# Designing a minibinder for Spore-associated protein A

The binder covers a stretch of β-strands and adjoining loops on Spore-associated protein A from Streptosporangiaceae, a surface where tyrosines and leucines lie beside charged side chains. Every structure and outcome here is computed rather than measured, based on an assessment of the interface in a predicted complex.

Target sequence: MKLRRGLRALALGAAAMLALTGITSQPASAASAKAAALSCPIRITDPVALYGTSVYSLVEVNCNQRVSYIGGYLSLYRDGVFLNYAETYLYNTSYAYKLNMVTCVPGNYHVMGYGFANLDGGAPDFSLRVASTPTYISCT

Starting binder, 68 residues: MTVEEKMRSVFREVLGRDVDFEVDDDDEITIALSNISYDEALRVLAFLLDNQEEYPIYMRKFLKALGV

Modelled complex:
Amino acid sequence: MKLRRGLRALALGAAAMLALTGITSQPASAASAKAAALSCPIRITDPVALYGTSVYSLVEVNCNQRVSYIGGYLSLYRDGVFLNYAETYLYNTSYAYKLNMVTCVPGNYHVMGYGFANLDGGAPDFSLRVASTPTYISCT
Amino acid sequence: MTVEEKMRSVFREVLGRDVDFEVDDDDEITIALSNISYDEALRVLAFLLDNQEEYPIYMRKFLKALGV
Repeated sequence: MKLRRGLRALALGAAAMLALTGITSQPASAASAKAAALSCPIRITDPVALYGTSVYSLVEVNCNQRVSYIGGYLSLYRDGVFLNYAETYLYNTSYAYKLNMVTCVPGNYHVMGYGFANLDGGAPDFSLRVASTPTYISCT
Repeated sequence: MTVEEKMRSVFREVLGRDVDFEVDDDDEITIALSNISYDEALRVLAFLLDNQEEYPIYMRKFLKALGV
């Protein structure tokens, strides 16, 4: 998959060969600007109360360009007991987020989370796995 | 549009009213919980979930502002 994309991009880059006809050009400068590396910051929040009524956690993946797939998942726990699971998988876009939210019951909450992004359909190019430190939430 | 202008537009569209809030120099939002009820906050969250392409980081900004 990458090879087909790379060959097509390099073939279009051969337009710089035509630009060399009769003038000095700066195709290297333009190519350098186009070669900005893919970046997909991944953020996974600790559990936190909302109005003392619910507890949530969030996964966010923010790429600097459109990617083949992007997403994440979250498992929320109270006192070591699994509460709820949430996930998102999106295609051909640059941004994804998901909220995992449960009714607030006093206890020590933690999240297990995973975020990812993949440019070309293979294994993830970016990933982050988090196990948060348990945090007491009183729900008041 | 600034973060302030976008959030004000969201509150007006979703809630039909203004909500007092502040935006700091890092574009982080501060809202007193007395200014927006739990039911109103859920309506704004639903809107942001349904409109994440137009409001890509606003879910996190809004939840952080409420999650004290």

At the start, binder Leu33, Tyr38 and Ala41 gather around target Tyr51. Further along helix 2, binder Leu49 and Gln52 rest against target Tyr97. A loop then passes over target Tyr95 and leads into helix 3, which meets target Tyr56, Leu58, Arg43 and Glu60.

## Helix 3 and the binder's loops

What does p.Ile57Tyr/p.Arg60Gly, spanning helix 3 and the loop before it, do to the starting binder?

The pair makes it more likely to bind, by the model, and is carried forward. Binder Tyr57 keeps isoleucine's contact with target Tyr95 and adds packing and a hydrogen bond with target Asn62. Binder Arg60 has a salt bridge to target Glu60 but also sits near the positive target Arg43, and glycine removes both attraction and repulsion. The trial cannot tell which substitution helps.

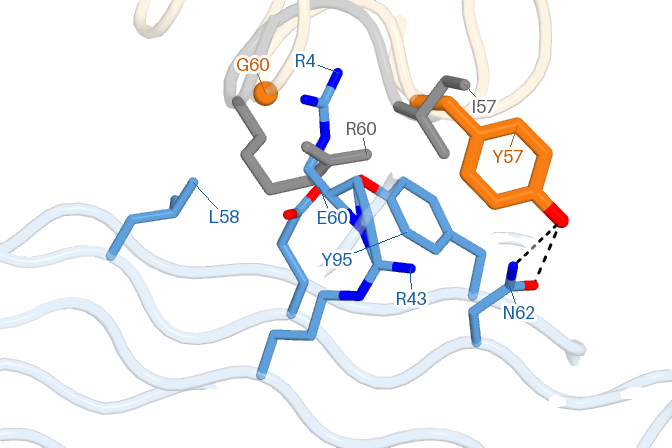
Around p.Ile57Tyr/p.Arg60Gly, old side chains are gray, new ones orange, and target residues, including Arg43, Glu60, Asn62 and Tyr95, blue. Here and below, any dashes link polar atoms that lie close in one sampled model; the text follows the consensus of the predictions, so the two can differ.

How does p.Ile36Phe, in the loop before helix 2, fare?

The model finds it less likely to bind than the best design so far. Binder Ile36 hydrogen-bonds to target Tyr51 through its backbone, an interaction that a larger side chain has no obvious way to improve. The variant cannot be placed reliably, so the cause remains open.

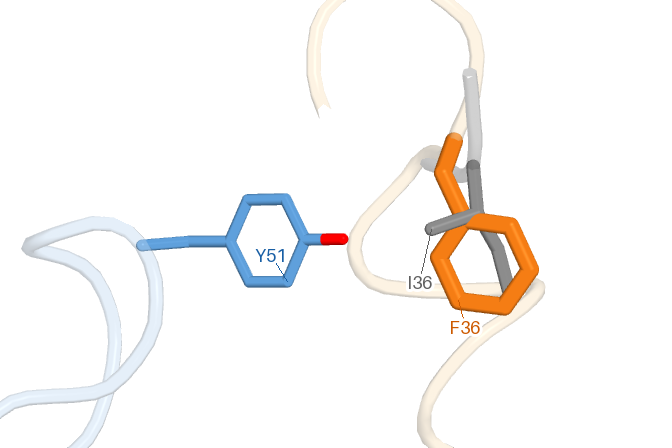
The p.Ile36Phe variant is laid onto the earlier pose beside target Tyr51.

What follows from p.Gly60Asp/p.Leu63Tyr, both in helix 3?

Binding becomes far less likely in the model. Binder Gly60 only grazes target Leu58 and Glu60, while binder Leu63 lies against target Tyr56 and Leu58. Aspartate might repel the glutamate, or tyrosine might crowd the leucine's site, but two substitutions and an uncertain pose settle neither idea.

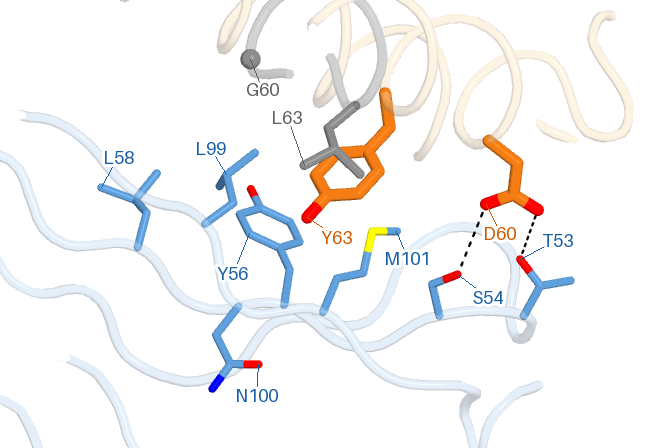
The p.Gly60Asp/p.Leu63Tyr pair appears with target residues including Tyr56, Leu58 and Leu99.

## From helix 2 into the connecting loop

What is the effect of p.Gln52Ile, late in helix 2?

This variant is predicted to be less likely to bind, so glutamine stays. Binder Gln52 lies against target Tyr97, whereas isoleucine yields no dependable pose. The site may need glutamine's reach or polar tip, both of which the branched hydrocarbon lacks.

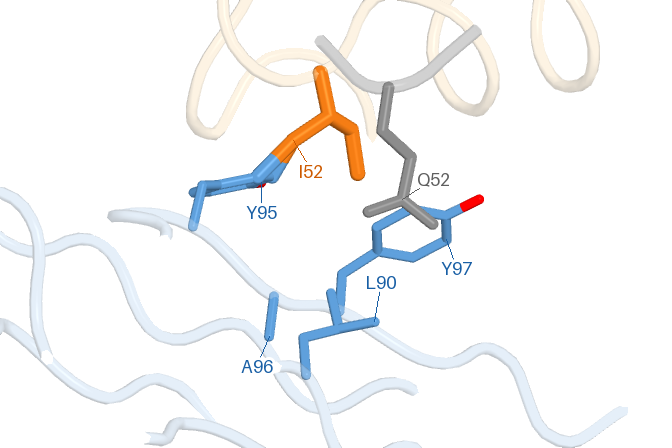
The p.Gln52Ile site is drawn with target Leu90, Tyr95, Ala96 and Tyr97.

What happens when p.Tyr57Phe removes a hydroxyl from the loop?

By the model, the design is far more likely to bind, and it becomes the best design so far. The ring gives up its hydrogen bond to target Asn62 and leaves target Tyr95, settling against target Pro41, Ile42, Arg43, Glu60 and Asn62. Plausibly, a ring with no hydroxyl to accommodate fits this patch more easily.

The binder also shifts. Its Glu28 gains a salt bridge to target Arg43, and its Gln52 touches and hydrogen-bonds to target Tyr95. Hydrogen bonds from binder Tyr38 to target Ser54 and from the binder's Leu48 backbone to target Tyr97 are lost.

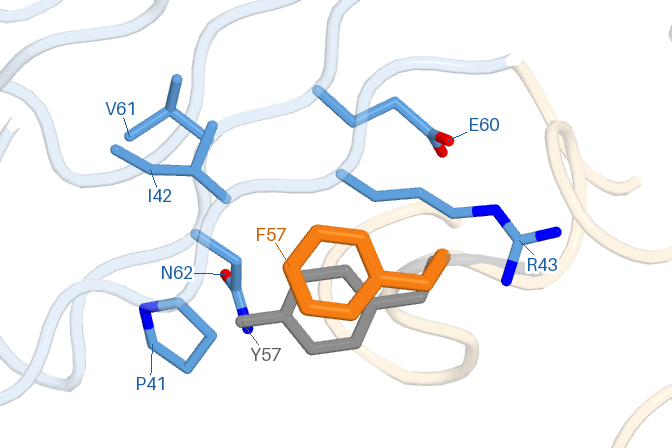
For p.Tyr57Phe, the old binder is laid onto the new pose near target Pro41, Ile42, Arg43, Glu60 and Asn62.

How does the smaller hydrophobic side chain of p.Phe57Val compare?

Valine leaves the design far less likely to bind, according to the model. It touches target Asn62 and Tyr95 but misses the patch around Pro41. Binder Tyr38 regains its bond to target Ser54, while the Glu28 salt bridge and the contacts of binder Gln52 with target Tyr95 disappear. Hydrophobicity alone seems insufficient here.

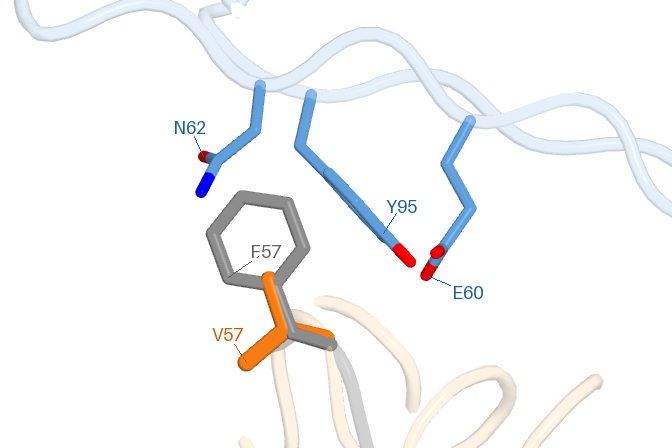
Target Glu60, Asn62 and Tyr95 accompany p.Phe57Val, with the old binder laid onto the new pose.

What about p.Leu49Glu/p.Phe57Ile, which alters helix 2 and the loop together?

The model rates the pair less likely to bind. Binder Glu49 keeps little of leucine's contact with target Tyr97, and binder Ile57 rests on target Tyr95 in place of the ring's broader patch. The pose shifts, with the same gains and losses elsewhere as for valine. Reduced packing at either position could be responsible.

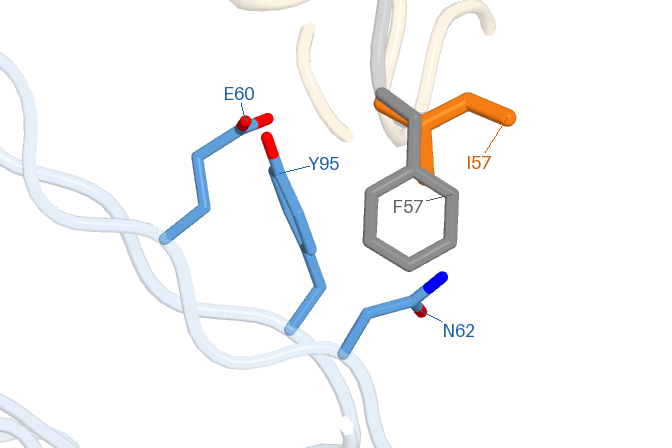
The p.Phe57Ile substitution is shown with target Glu60, Asn62 and Tyr95, the old binder laid onto the new pose.

## The rim of the interface and the neighbourhood of target Arg43

What does p.Glu53Leu do at the end of helix 2?

It makes binding far less likely, by the model. Binder Glu53 merely brushes target Ser94, and the leucine variant has no trustworthy placement. So faint a contact does not explain so large a loss.

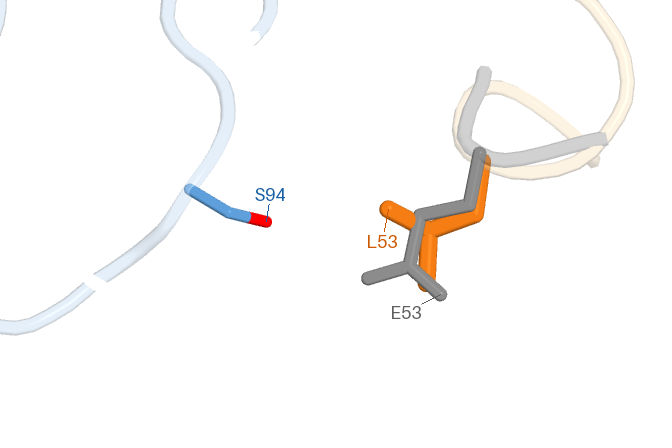
The p.Glu53Leu variant is laid onto the earlier pose next to target Ser94.

How does the design respond to p.Val68Phe at its C-terminus?

The predicted likelihood of binding falls sharply. Binder Val68 sits against target Ala49, and their backbones share a hydrogen bond. A bulky ring might prevent that close approach, although the variant's pose is too uncertain to confirm it.

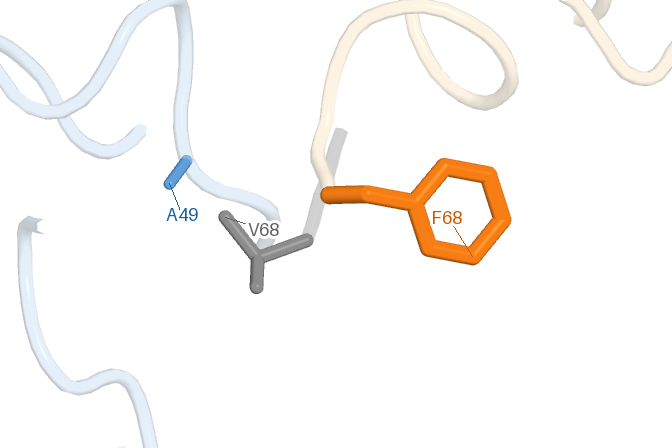
The p.Val68Phe site is shown with target Ala49.

What happens when p.Phe57Gly removes that loop side chain altogether?

The design is far less likely to bind in the model. The ring's packing gives way to a backbone hydrogen bond with target Tyr95. The shifted binder recovers hydrogen bonds to target Ser54 and Tyr97, but loses its Glu28 salt bridge, its Gln52 hydrogen bond and its Leu49 packing. Lost surface contact and a more flexible loop may both contribute.

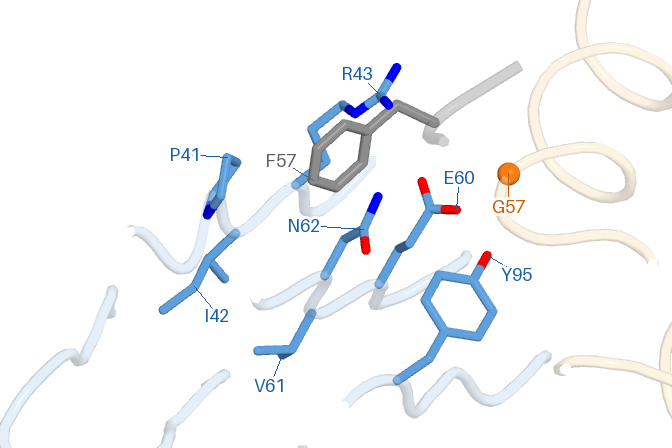
The p.Phe57Gly site appears with target residues including Pro41, Arg43, Asn62 and Tyr95.

What comes of p.Lys61Tyr in helix 3?

The model judges this variant far less likely to bind. Binder Lys61 lies near target Arg43, and tyrosine removes that pairing of like charges while hardly touching the arginine. However, the pose moves, breaking the binder's Glu28 salt bridge, its Gln52 bond to target Tyr95 and its Gly60 backbone bond to target Glu60. Those losses apparently outweigh any relief from repulsion.

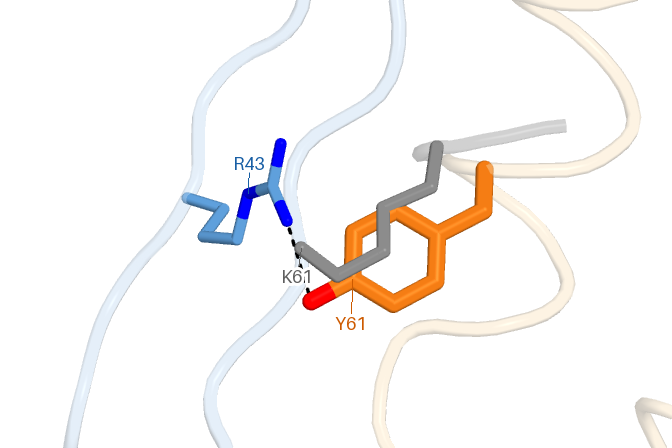
The p.Lys61Tyr site is drawn beside target Arg43.

How does the loop take to the polar amide of p.Phe57Gln?

Binding is predicted to be far less likely, and Phe57 stays. Binder Gln57 touches and hydrogen-bonds to target Asn62 but misses the ring's other partners. The shifted binder regains its bond to target Ser54 and loses the same interactions as with p.Lys61Tyr. As with tyrosine at position 57, a bond to Asn62 seems a poor exchange for phenylalanine's packing.

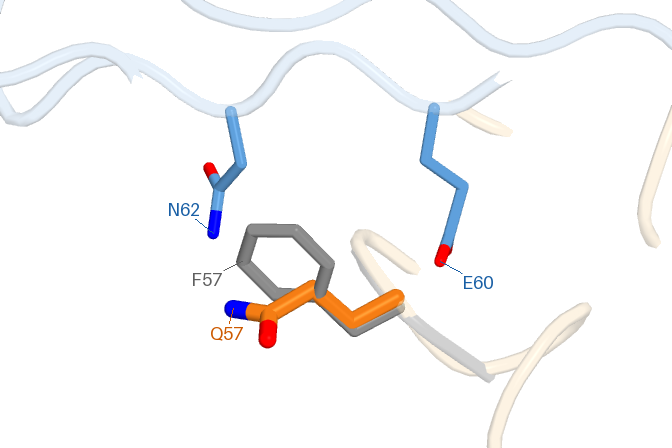
Target Glu60 and Asn62 are shown with p.Phe57Gln, the old binder laid onto the new pose.

## Helix 2 and its surroundings

What results from p.Gln52Leu/p.Pro56Arg, in helix 2 and the following loop?

Together they leave the design far less likely to bind, by the model. In the best design so far, binder Gln52 contacts target Tyr95 and Tyr97, hydrogen-bonding to the former, and binder Pro56 meets target Asn62. Leucine cannot make that side-chain bond, and arginine lacks proline's rigidity. Either could matter, but no reliable pose emerges.

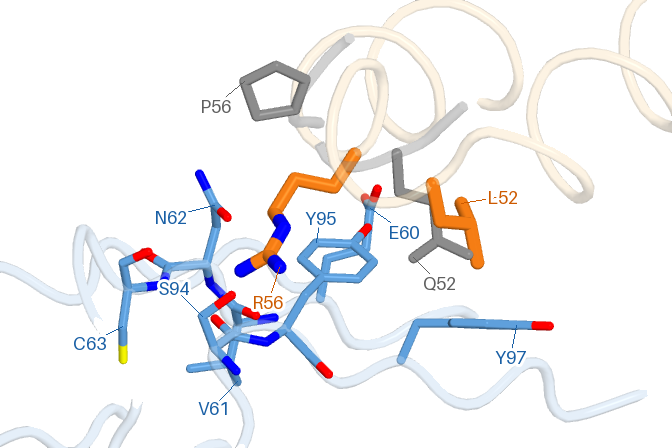
The p.Gln52Leu/p.Pro56Arg variant is laid onto the earlier pose near target Asn62, Tyr95 and Tyr97.

What is the effect of p.Glu28Trp in the binder's second strand?

The modelled chance of binding drops steeply. Binder Glu28 pairs with target Arg43, whereas tryptophan finds no lasting partner. The bond from binder Gln52 to target Tyr95 also goes. Although binder Lys64 no longer sits near the like-charged Arg43, the result suggests that the salt bridge helps support this pose.

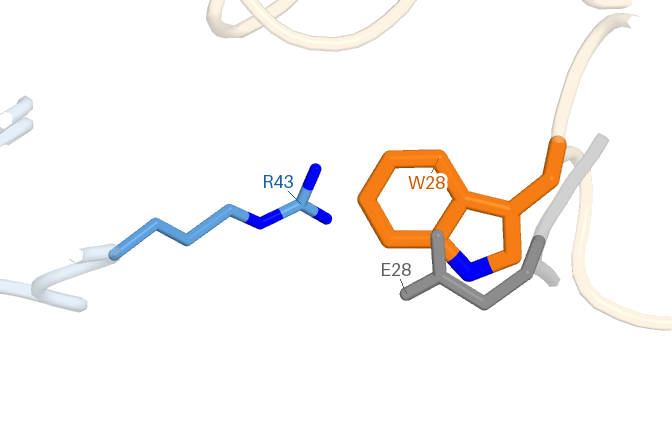
The p.Glu28Trp site is shown with target Arg43.

How does p.Leu45Tyr/p.Lys64Trp, placing aromatics in helices 2 and 3, fare?

The model considers it far less likely to bind. Binder Leu45 only skims target Leu50, and binder Lys64 is close to target Arg43. The variant has no well-defined pose, so crowding by either ring is only a possibility.

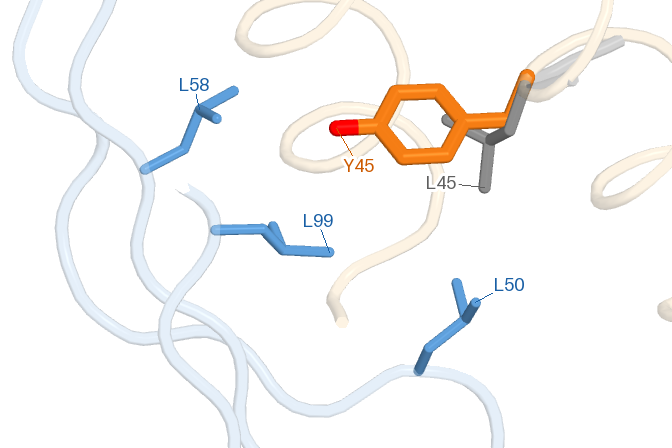
The p.Leu45Tyr substitution is laid onto the earlier pose with target Leu50, Leu58 and Leu99.

What does p.Leu49Gln do in helix 2?

It makes the design far more likely to bind, by the model, and is kept. Where leucine simply rests on target Tyr97, binder Gln49 lies against target Tyr97 and Lys98 and hydrogen-bonds to the backbone of target Tyr97 and Leu99. An amide both donates and accepts hydrogen bonds, which probably suits this strand's available backbone groups. A charged glutamate cannot donate, though its earlier trial also changes position 57 and is not a clean comparison.

The pose shifts too. Binder Tyr38 regains target Ser54 and binder Leu42 reaches target Met101, while the Glu28 salt bridge and the contacts of binder Gln52 with target Tyr95 vanish. Those losses accompany several earlier setbacks, but the new contacts appear to more than compensate.

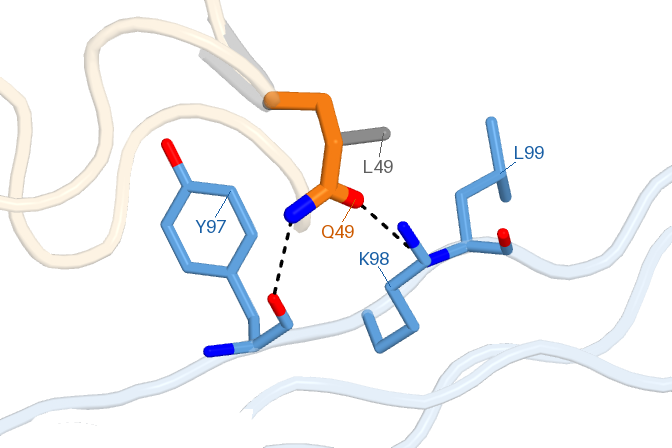
For p.Leu49Gln, the old binder is laid onto the new pose beside target Tyr97, Lys98 and Leu99.

## The whole interface

The best design overall carries p.Leu49Gln/p.Ile57Phe/p.Arg60Gly. The model finds it far more likely to bind than the starting binder and predicts its interface with confidence.

Final sequence: MTVEEKMRSVFREVLGRDVDFEVDDDDEITIALSNISYDEALRVLAFLQDNQEEYPFYMGKFLKALGV

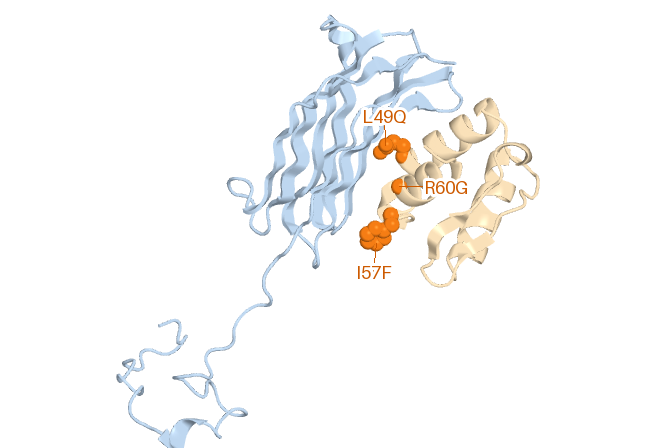
The final complex shows the target in pale blue and the binder in pale orange, with side chains that differ from the start as orange spheres.

The predictions favor a binder that combines packing around the target's tyrosines with hydrogen bonds to its strand backbone. At one end, binder Leu33, Tyr38, Ala41 and Leu66 surround target Tyr51, with Tyr38 also bonding to target Ser54. Hydrophobic binder residues Leu42, Leu45, Met59, Leu63 and Val68 cover the patch formed by target Leu50, Tyr56, Leu58, Leu99 and Met101.

Along the strand bearing target Tyr97, they favor glutamines at binder positions 49 and 52, both of which bond to its backbone in the final complex. At binder position 57 they favor phenylalanine over tyrosine and over smaller or polar residues. That preference comes from the Leu49 background, and the final ring contacts target Asn62 and Tyr95, so its partners depend on the pose. Binder Gly60 is compatible with this interface, though its own contribution is untested.

The predictions disfavor aliphatic replacements for binder Gln52 or Glu53, and added aromatic bulk at binder positions 28, 36, 61 and 68. The paired substitutions that put rings at positions 45, 63 and 64 also lose, without isolating a cause. On this surface, the model rewards a well-placed ring or amide more than extra hydrophobic bulk.